Nanobody binding to a Sulfurihydrogenibium bS18 acetyltransferase

The site on this enzyme, the ribosomal protein bS18-alanine N-acetyltransferase of Sulfurihydrogenibium, posed a mixed chemical problem. Its strands placed aromatic and aliphatic side chains beside glutamates and an arginine, so a binder had to cover greasy surface without leaving charged groups stranded away from water.

Target sequence: MTFRPLNPTEKEIVKSFLRDIFEKDFDDSFFSENNNPTVLEINGEIIGFLSYFYILDEAELFLIAVKKEFQGLGYGKILLEYLLNKLKENNVKVCYLEVSSKNSRVINLYKKFGFYEYGYREKYYSNSDDAILMKKEL

Starting nanobody: EVQLVESGGGLVQAGGSLRLSCVASGISFSRYFMAWYRQPPGNERDWVATIARSSSIYADSVKGRFTVSRDNAKNTLYLQMNSLEPEDTATYYCWDYKLGIWGQGTLVTVSS

Structure prediction before any mutation:
Amino acid sequence: MTFRPLNPTEKEIVKSFLRDIFEKDFDDSFFSENNNPTVLEINGEIIGFLSYFYILDEAELFLIAVKKEFQGLGYGKILLEYLLNKLKENNVKVCYLEVSSKNSRVINLYKKFGFYEYGYREKYYSNSDDAILMKKEL
Amino acid sequence: EVQLVESGGGLVQAGGSLRLSCVASGISFSRYFMAWYRQPPGNERDWVATIARSSSIYADSVKGRFTVSRDNAKNTLYLQMNSLEPEDTATYYCWDYKLGIWGQGTLVTVSS
């Protein structure tokens, strides 16, 4: 089990499973170094993706995703643990995220890691898909 | 469909000032992590400045002359450019870290 930067030649692998999860296409610029594209690899297979950014003491989790066939096996927790440890190592004091109000499993996961709701955005993702804004002090 | 649209570019004399705007359209929400980049003629796109919720950082070449700011109520990112030099001539782009998208760019030409 290995966390590593996304190799530029692997963008299409990640785009493919993100499309399966989110039903949208991600532009190539989303995977630039500025977005810290990070993969979780198991037995030579990319099964998870993490994207985030920080400056000074602020961070945002842009995307956390596990391949559909590997969901429900605890890999989301492993990705989140990796992120929070990385942020603590870099003296980040607060991490922000947005999550679909419909995604109760992921919201509960975030709450278990000490994230709490601080806002709400109607129709953030689509006309019928609102966002819960969450943050965690580190 | 979310789009970023830059404006405010133009021709300005060395020593002058311009204020660039980047407006998000398609959905109405605050922008948290955004940046300005610029592409001088015939060159690569260079990082200029990044703004977070409460912090901003600048490339050394613009520090003290340029200021990034935003108006969350208007979904607008600004770049105030003072003491412009011919070397600042470029197409300026805004970048949204969360969406991973670029604007179309606005041309700034600084004449000596």

All structures and binding outcomes here came from calculation, and none was measured. Residues were numbered sequentially along each chain, not by an antibody scheme. Every change was made in the nanobody, and each variant was compared with the reference, the best design up to that point.

Changing arginine 53 to phenylalanine, lysine 98 to asparagine and isoleucine 101 to asparagine lowered predicted affinity. In the starting design, Arg53 in CDR2 and Lys98 in CDR3 formed salt bridges with the target's Glu60 and Glu98, respectively. Removing both charges may have been costly, but the variant could not be placed reliably on the target.

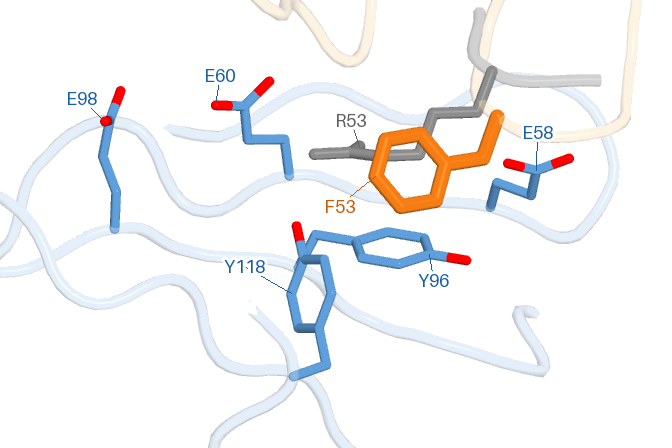
Arginine 53 to phenylalanine near target Glu58, Glu60 and Tyr96, with the old side chain gray, the new one orange and target residues blue. Dashes in these pictures mark polar contacts in a single prediction; a bond that most other predictions lack is treated as absent in the text.

A variant with phenylalanine 29 to tyrosine, tyrosine 32 to methionine and isoleucine 57 to threonine also scored below the reference. The two CDR1 residues had only grazed the target, whereas Ile57 in CDR2 had rested on target Ile55. With no dependable model of the complex, the cause remained open.

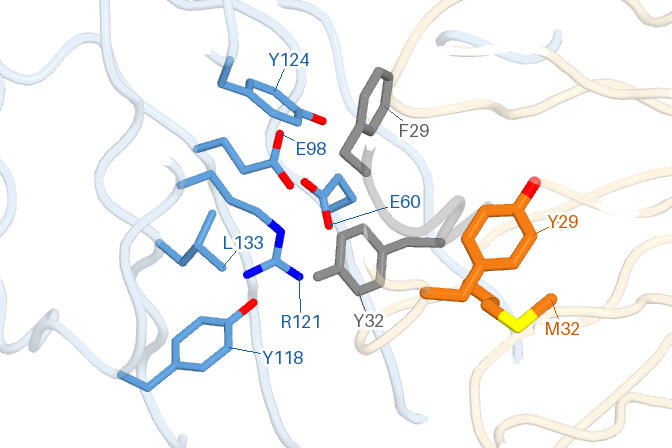
Tyrosine 32 to methionine and phenylalanine 29 to tyrosine, with target Glu60, Arg121 and Tyr124.

Tyrosine 32 to isoleucine, with isoleucine 101 to leucine, was strongly favored by the calculation. Where the tyrosine had brushed several residues, Ile32 packed against target Glu60 and Tyr96. Elsewhere in CDR1, Ile27 reached target Tyr124, while Arg31 and the backbone of Phe29 engaged target Arg121. Leu101 made no lasting contact, which suggested, without proving, that the compact branched residue at 32 had let the loop settle. This variant became the reference.

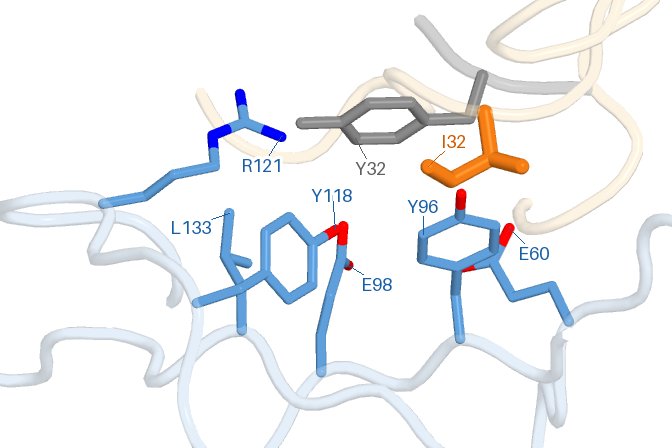
Tyrosine 32 to isoleucine among target Glu60, Tyr96 and Tyr118.

Predicted affinity fell sharply with arginine 31 to glutamate and isoleucine 32 to arginine. Glu31 replaced a like-charge approach to target Arg121 with a salt bridge, and Arg32 paired with target Glu98. However, the packing at 32 disappeared, as did the contacts of the binder's Ile27 and Phe29. The new ion pairs, which had to compete with water, apparently did not repay the loss of fit.

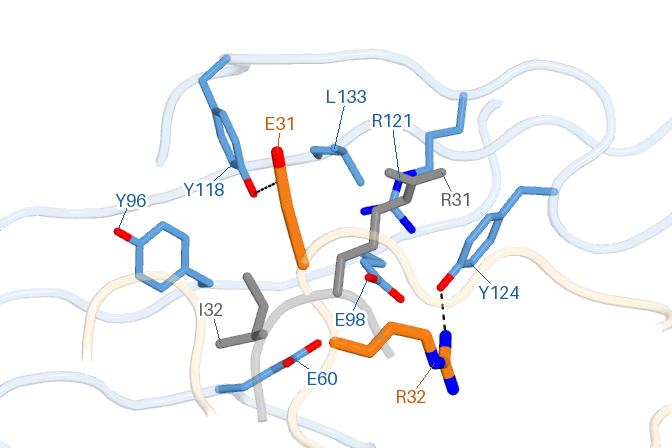
Isoleucine 32 to arginine and arginine 31 to glutamate, with target Glu98, Tyr118 and Arg121.

Serine 28 to threonine, phenylalanine 33 to tyrosine and arginine 53 to tyrosine together scored far below the reference. Tyr33 retained the phenylalanine's contacts and hydrogen-bonded to the backbone of target Ala59, while Tyr53 bonded to target Tyr118. But Thr28 lost the serine's backbone bond to target Tyr124, and CDR1 let go of target Arg121, perhaps outweighing those gains.

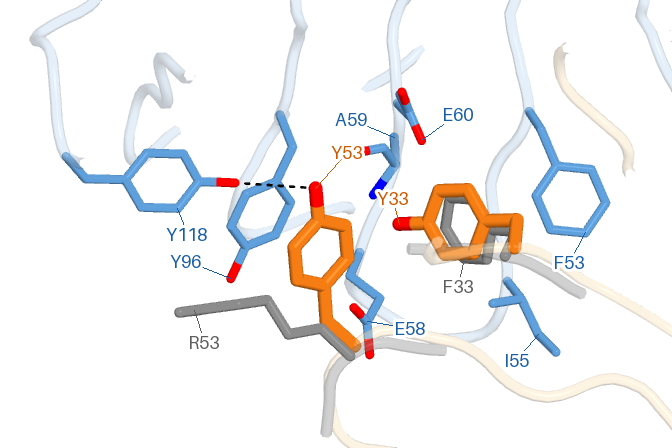
Phenylalanine 33 to tyrosine and arginine 53 to tyrosine, with target Phe53, Ala59 and Tyr118.

With phenylalanine 33 to serine and threonine 50 to leucine, the nanobody was predicted to bind much more weakly. Phe33 had covered target Phe53, Ile55, Glu58, Ala59 and Glu60, and Thr50 had also touched that Ile55. No reliable complex emerged. Serine probably could not fill the ring's place, although the leucine may have contributed.

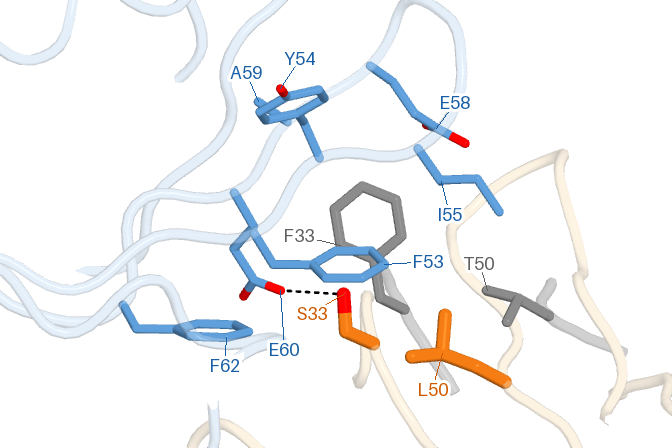
Phenylalanine 33 to serine and threonine 50 to leucine, with target Phe53, Ile55 and Glu60.

The combination of isoleucine 32 to proline, serine 54 to glycine and lysine 98 to arginine was heavily disfavored by the calculation. Its placement was again uncertain. The changes touched Ile32's packing, Ser54's hydrogen bonds to target Glu58 and Lys98's salt bridge at once. Proline and glycine both alter backbone preferences, so distorted loops were one possible cause.

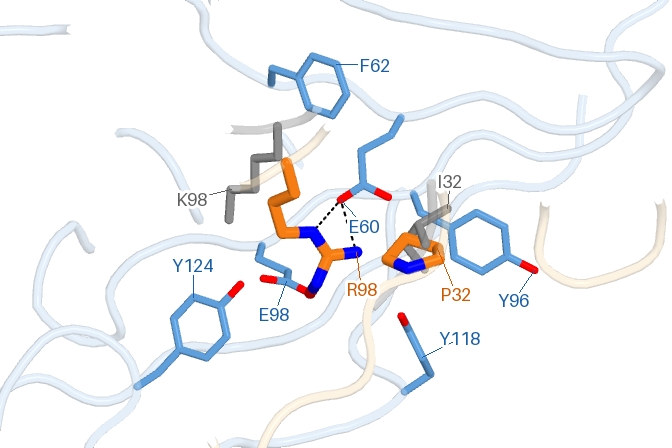
Lysine 98 to arginine and isoleucine 32 to proline, with target Glu60, Tyr96 and Glu98.

Arginine 53 to threonine, paired with lysine 98 to arginine, increased predicted affinity. Thr53 kept the backbone bond to target Glu58 and the packing on target Tyr96, and added a hydrogen bond to that glutamate. Arg98 preserved the salt bridge to target Glu98 and extended to hydrogen-bond with target Tyr124, despite lying near target Arg121. Its broad guanidinium group plausibly served more partners than lysine could. Both changes were carried forward, their individual shares unknown.

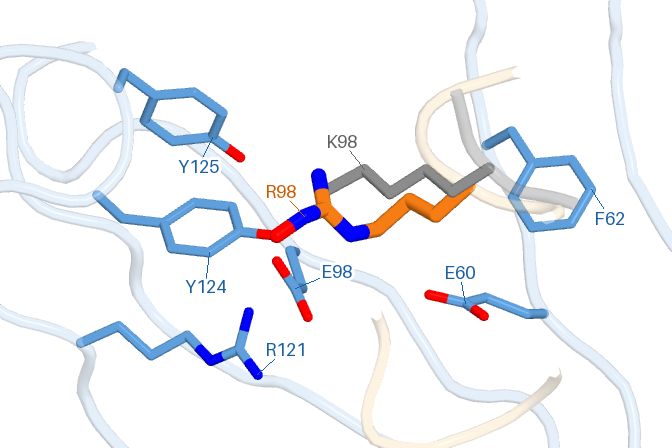
Lysine 98 to arginine beside target Phe62, Glu98 and Tyr124.

Serine 55 to tryptophan with glycine 100 to tyrosine brought a large decrease in predicted affinity. Trp55 found target Ile55 and Leu56, and Tyr100 found target Phe30 and Phe62. Yet the glycine's backbone bond to target Ser29 vanished, along with the bond from framework Tyr37 to target Asn34. The bulky rings may have pushed the surfaces out of register.

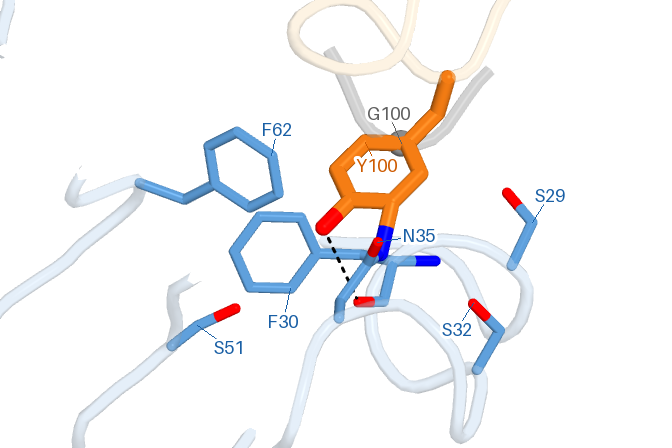
Glycine 100 to tyrosine near target Ser29, Phe30 and Phe62.

A variant carrying isoleucine 32 to alanine, phenylalanine 33 to leucine and serine 54 to aspartate scored far lower than the reference. It yielded no trustworthy arrangement. Two packing side chains had shrunk and a negative charge had been introduced near target Glu58, any of which could have hurt.

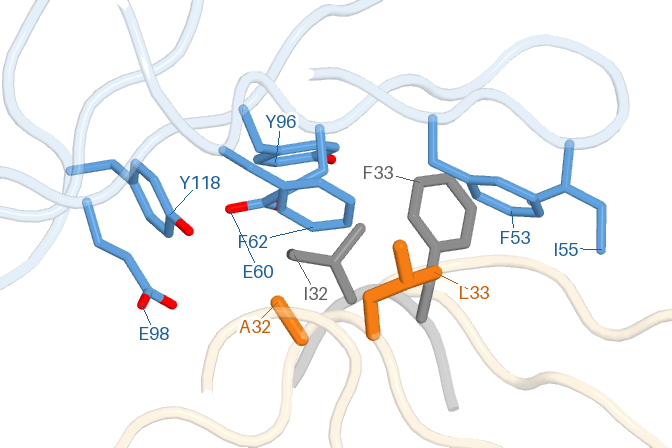
Phenylalanine 33 to leucine and isoleucine 32 to alanine, with target Phe53, Ile55 and Tyr96.

Much weaker binding was predicted for threonine 50 to tyrosine, isoleucine 57 to alanine and tryptophan 95 to histidine. Tyr50 still touched target Ile55, but Ala57 lacked the isoleucine's steady hold on target Ile55 and Leu56. In CDR3, Trp95 had lain across target Ser29, Ser32 and Asn34, and the smaller histidine kept none of these contacts. CDR1 also loosened, so the damage seemed widely spread.

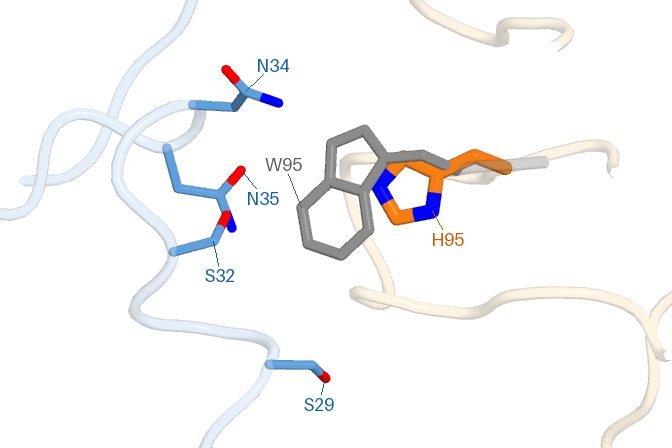
Tryptophan 95 to histidine beside target Ser29, Ser32 and Asn34.

Serine 28 to asparagine, isoleucine 32 to proline and threonine 53 to valine were together strongly disfavored by the calculation. Asn28 traded a bond with target Tyr124 for one with the backbone of target Lys123, and Pro32 no longer reached target Tyr96. Val53, similar to threonine in shape but without its hydroxyl, retained only the backbone bond to target Glu58. Each was a plausible cost.

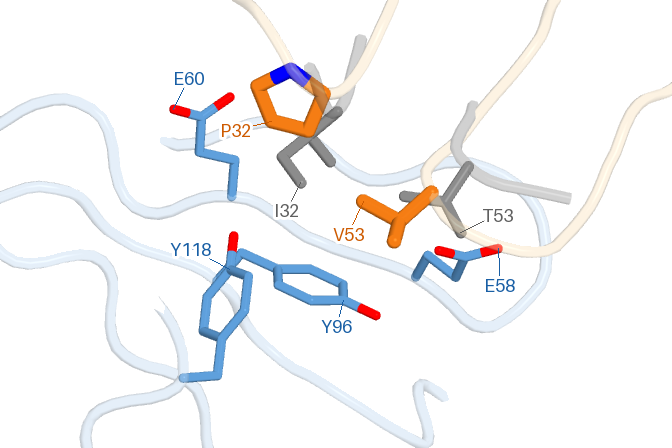
Threonine 53 to valine and isoleucine 32 to proline, with target Glu58, Glu60 and Tyr96.

The variant with serine 54 to arginine, isoleucine 57 to alanine and glycine 100 to alanine was predicted to bind more tightly. Ala100 kept the backbone bond to target Ser29 and added packing on target Phe30, as though there was just room for a methyl group. Ala57 this time maintained contact with target Ile55 and Leu56. Arg54 only skimmed target Glu58, while the binder's Ser55 regained a hydrogen bond to it. No change was isolated, and all three entered the reference.

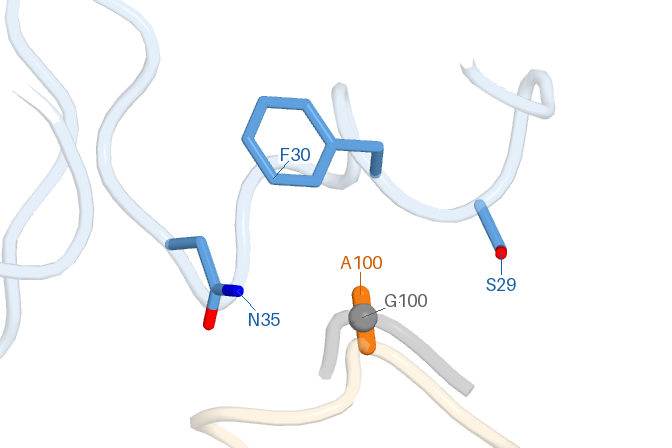
Glycine 100 to alanine with target Ser29, Phe30 and Asn35.

Predicted affinity dropped steeply on changing alanine 57 to threonine, tyrosine 97 to proline and arginine 98 to tyrosine. Thr57 lost target Ile55, and Pro97 lost target Phe53 while keeping the backbone bond to target Asn35. Tyr98 retained only target Phe62. The binder's Arg31 took over the bonds to target Glu98 and Tyr124, but apparently could not offset the reduced packing.

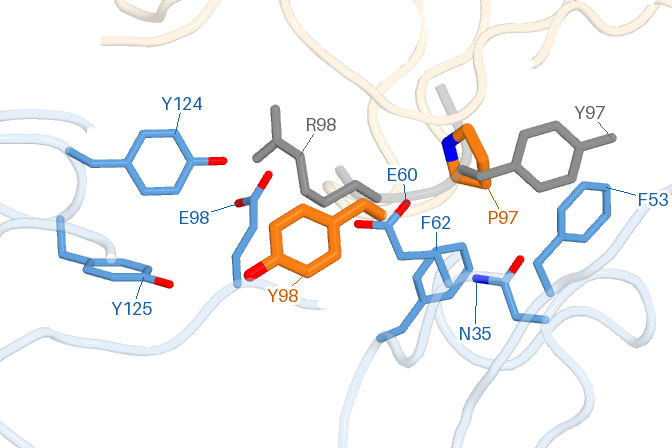
Arginine 98 to tyrosine and tyrosine 97 to proline, with target Phe53, Phe62 and Glu98.

Threonine 50 to proline plus alanine 100 to leucine scored well below the reference, by a large margin. Pro50 still contacted target Ile55 and Leu100 target Phe30, but the bonds to target Ser29 and Asn34 were lost. The same pair had disappeared with tyrosine at 100, suggesting that the position had little spare room, though the proline's effect could not be separated.

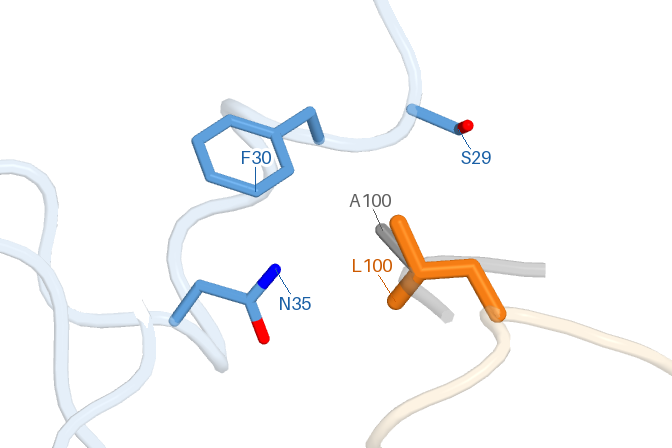
Alanine 100 to leucine with target Ser29, Phe30 and Asn35.

The best design overall combined Ile32, Thr53, Arg54, Ala57, Arg98, Ala100 and Leu101. It scored far above the start, and its interface was modelled with confidence.

Final nanobody: EVQLVESGGGLVQAGGSLRLSCVASGISFSRIFMAWYRQPPGNERDWVATIATRSSAYADSVKGRFTVSRDNAKNTLYLQMNSLEPEDTATYYCWDYRLALWGQGTLVTVSS

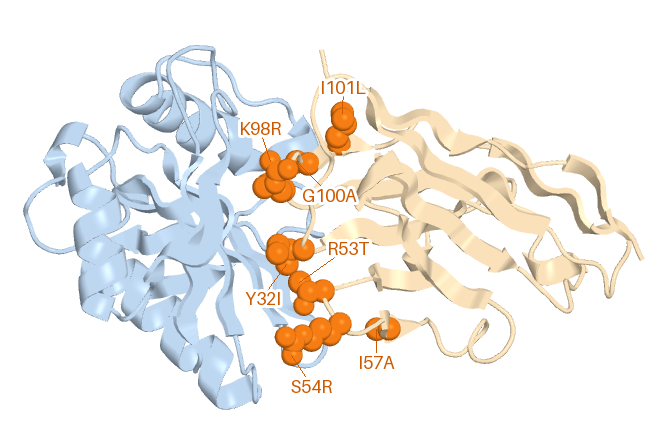
The final complex, with the target pale blue, the binder pale orange and side chains differing from the start as orange spheres.

The predictions favored a nanobody with an aromatic core: Phe33 over target Phe53 and Ile55, Tyr97 on target Phe53 and Phe62, and Trp95 against target Ser32 and Asn34. Around that core they favored a branched hydrophobic residue at binder position 32 against target Glu60 and Tyr96, a small hydrogen-bonding residue at 53 for target Glu58, and arginine at 98 for target Glu98 and Tyr124. Alanine sufficed at 57, and at 100 it reached target Phe30 while preserving the backbone bond to target Ser29.

Because changes came in groups, these preferences remained inferences. The predictions argued against shrinking the core aromatics, adding bulk at 100, placing proline at 32, 50 or 97, and gaining salt bridges at the expense of CDR1 packing.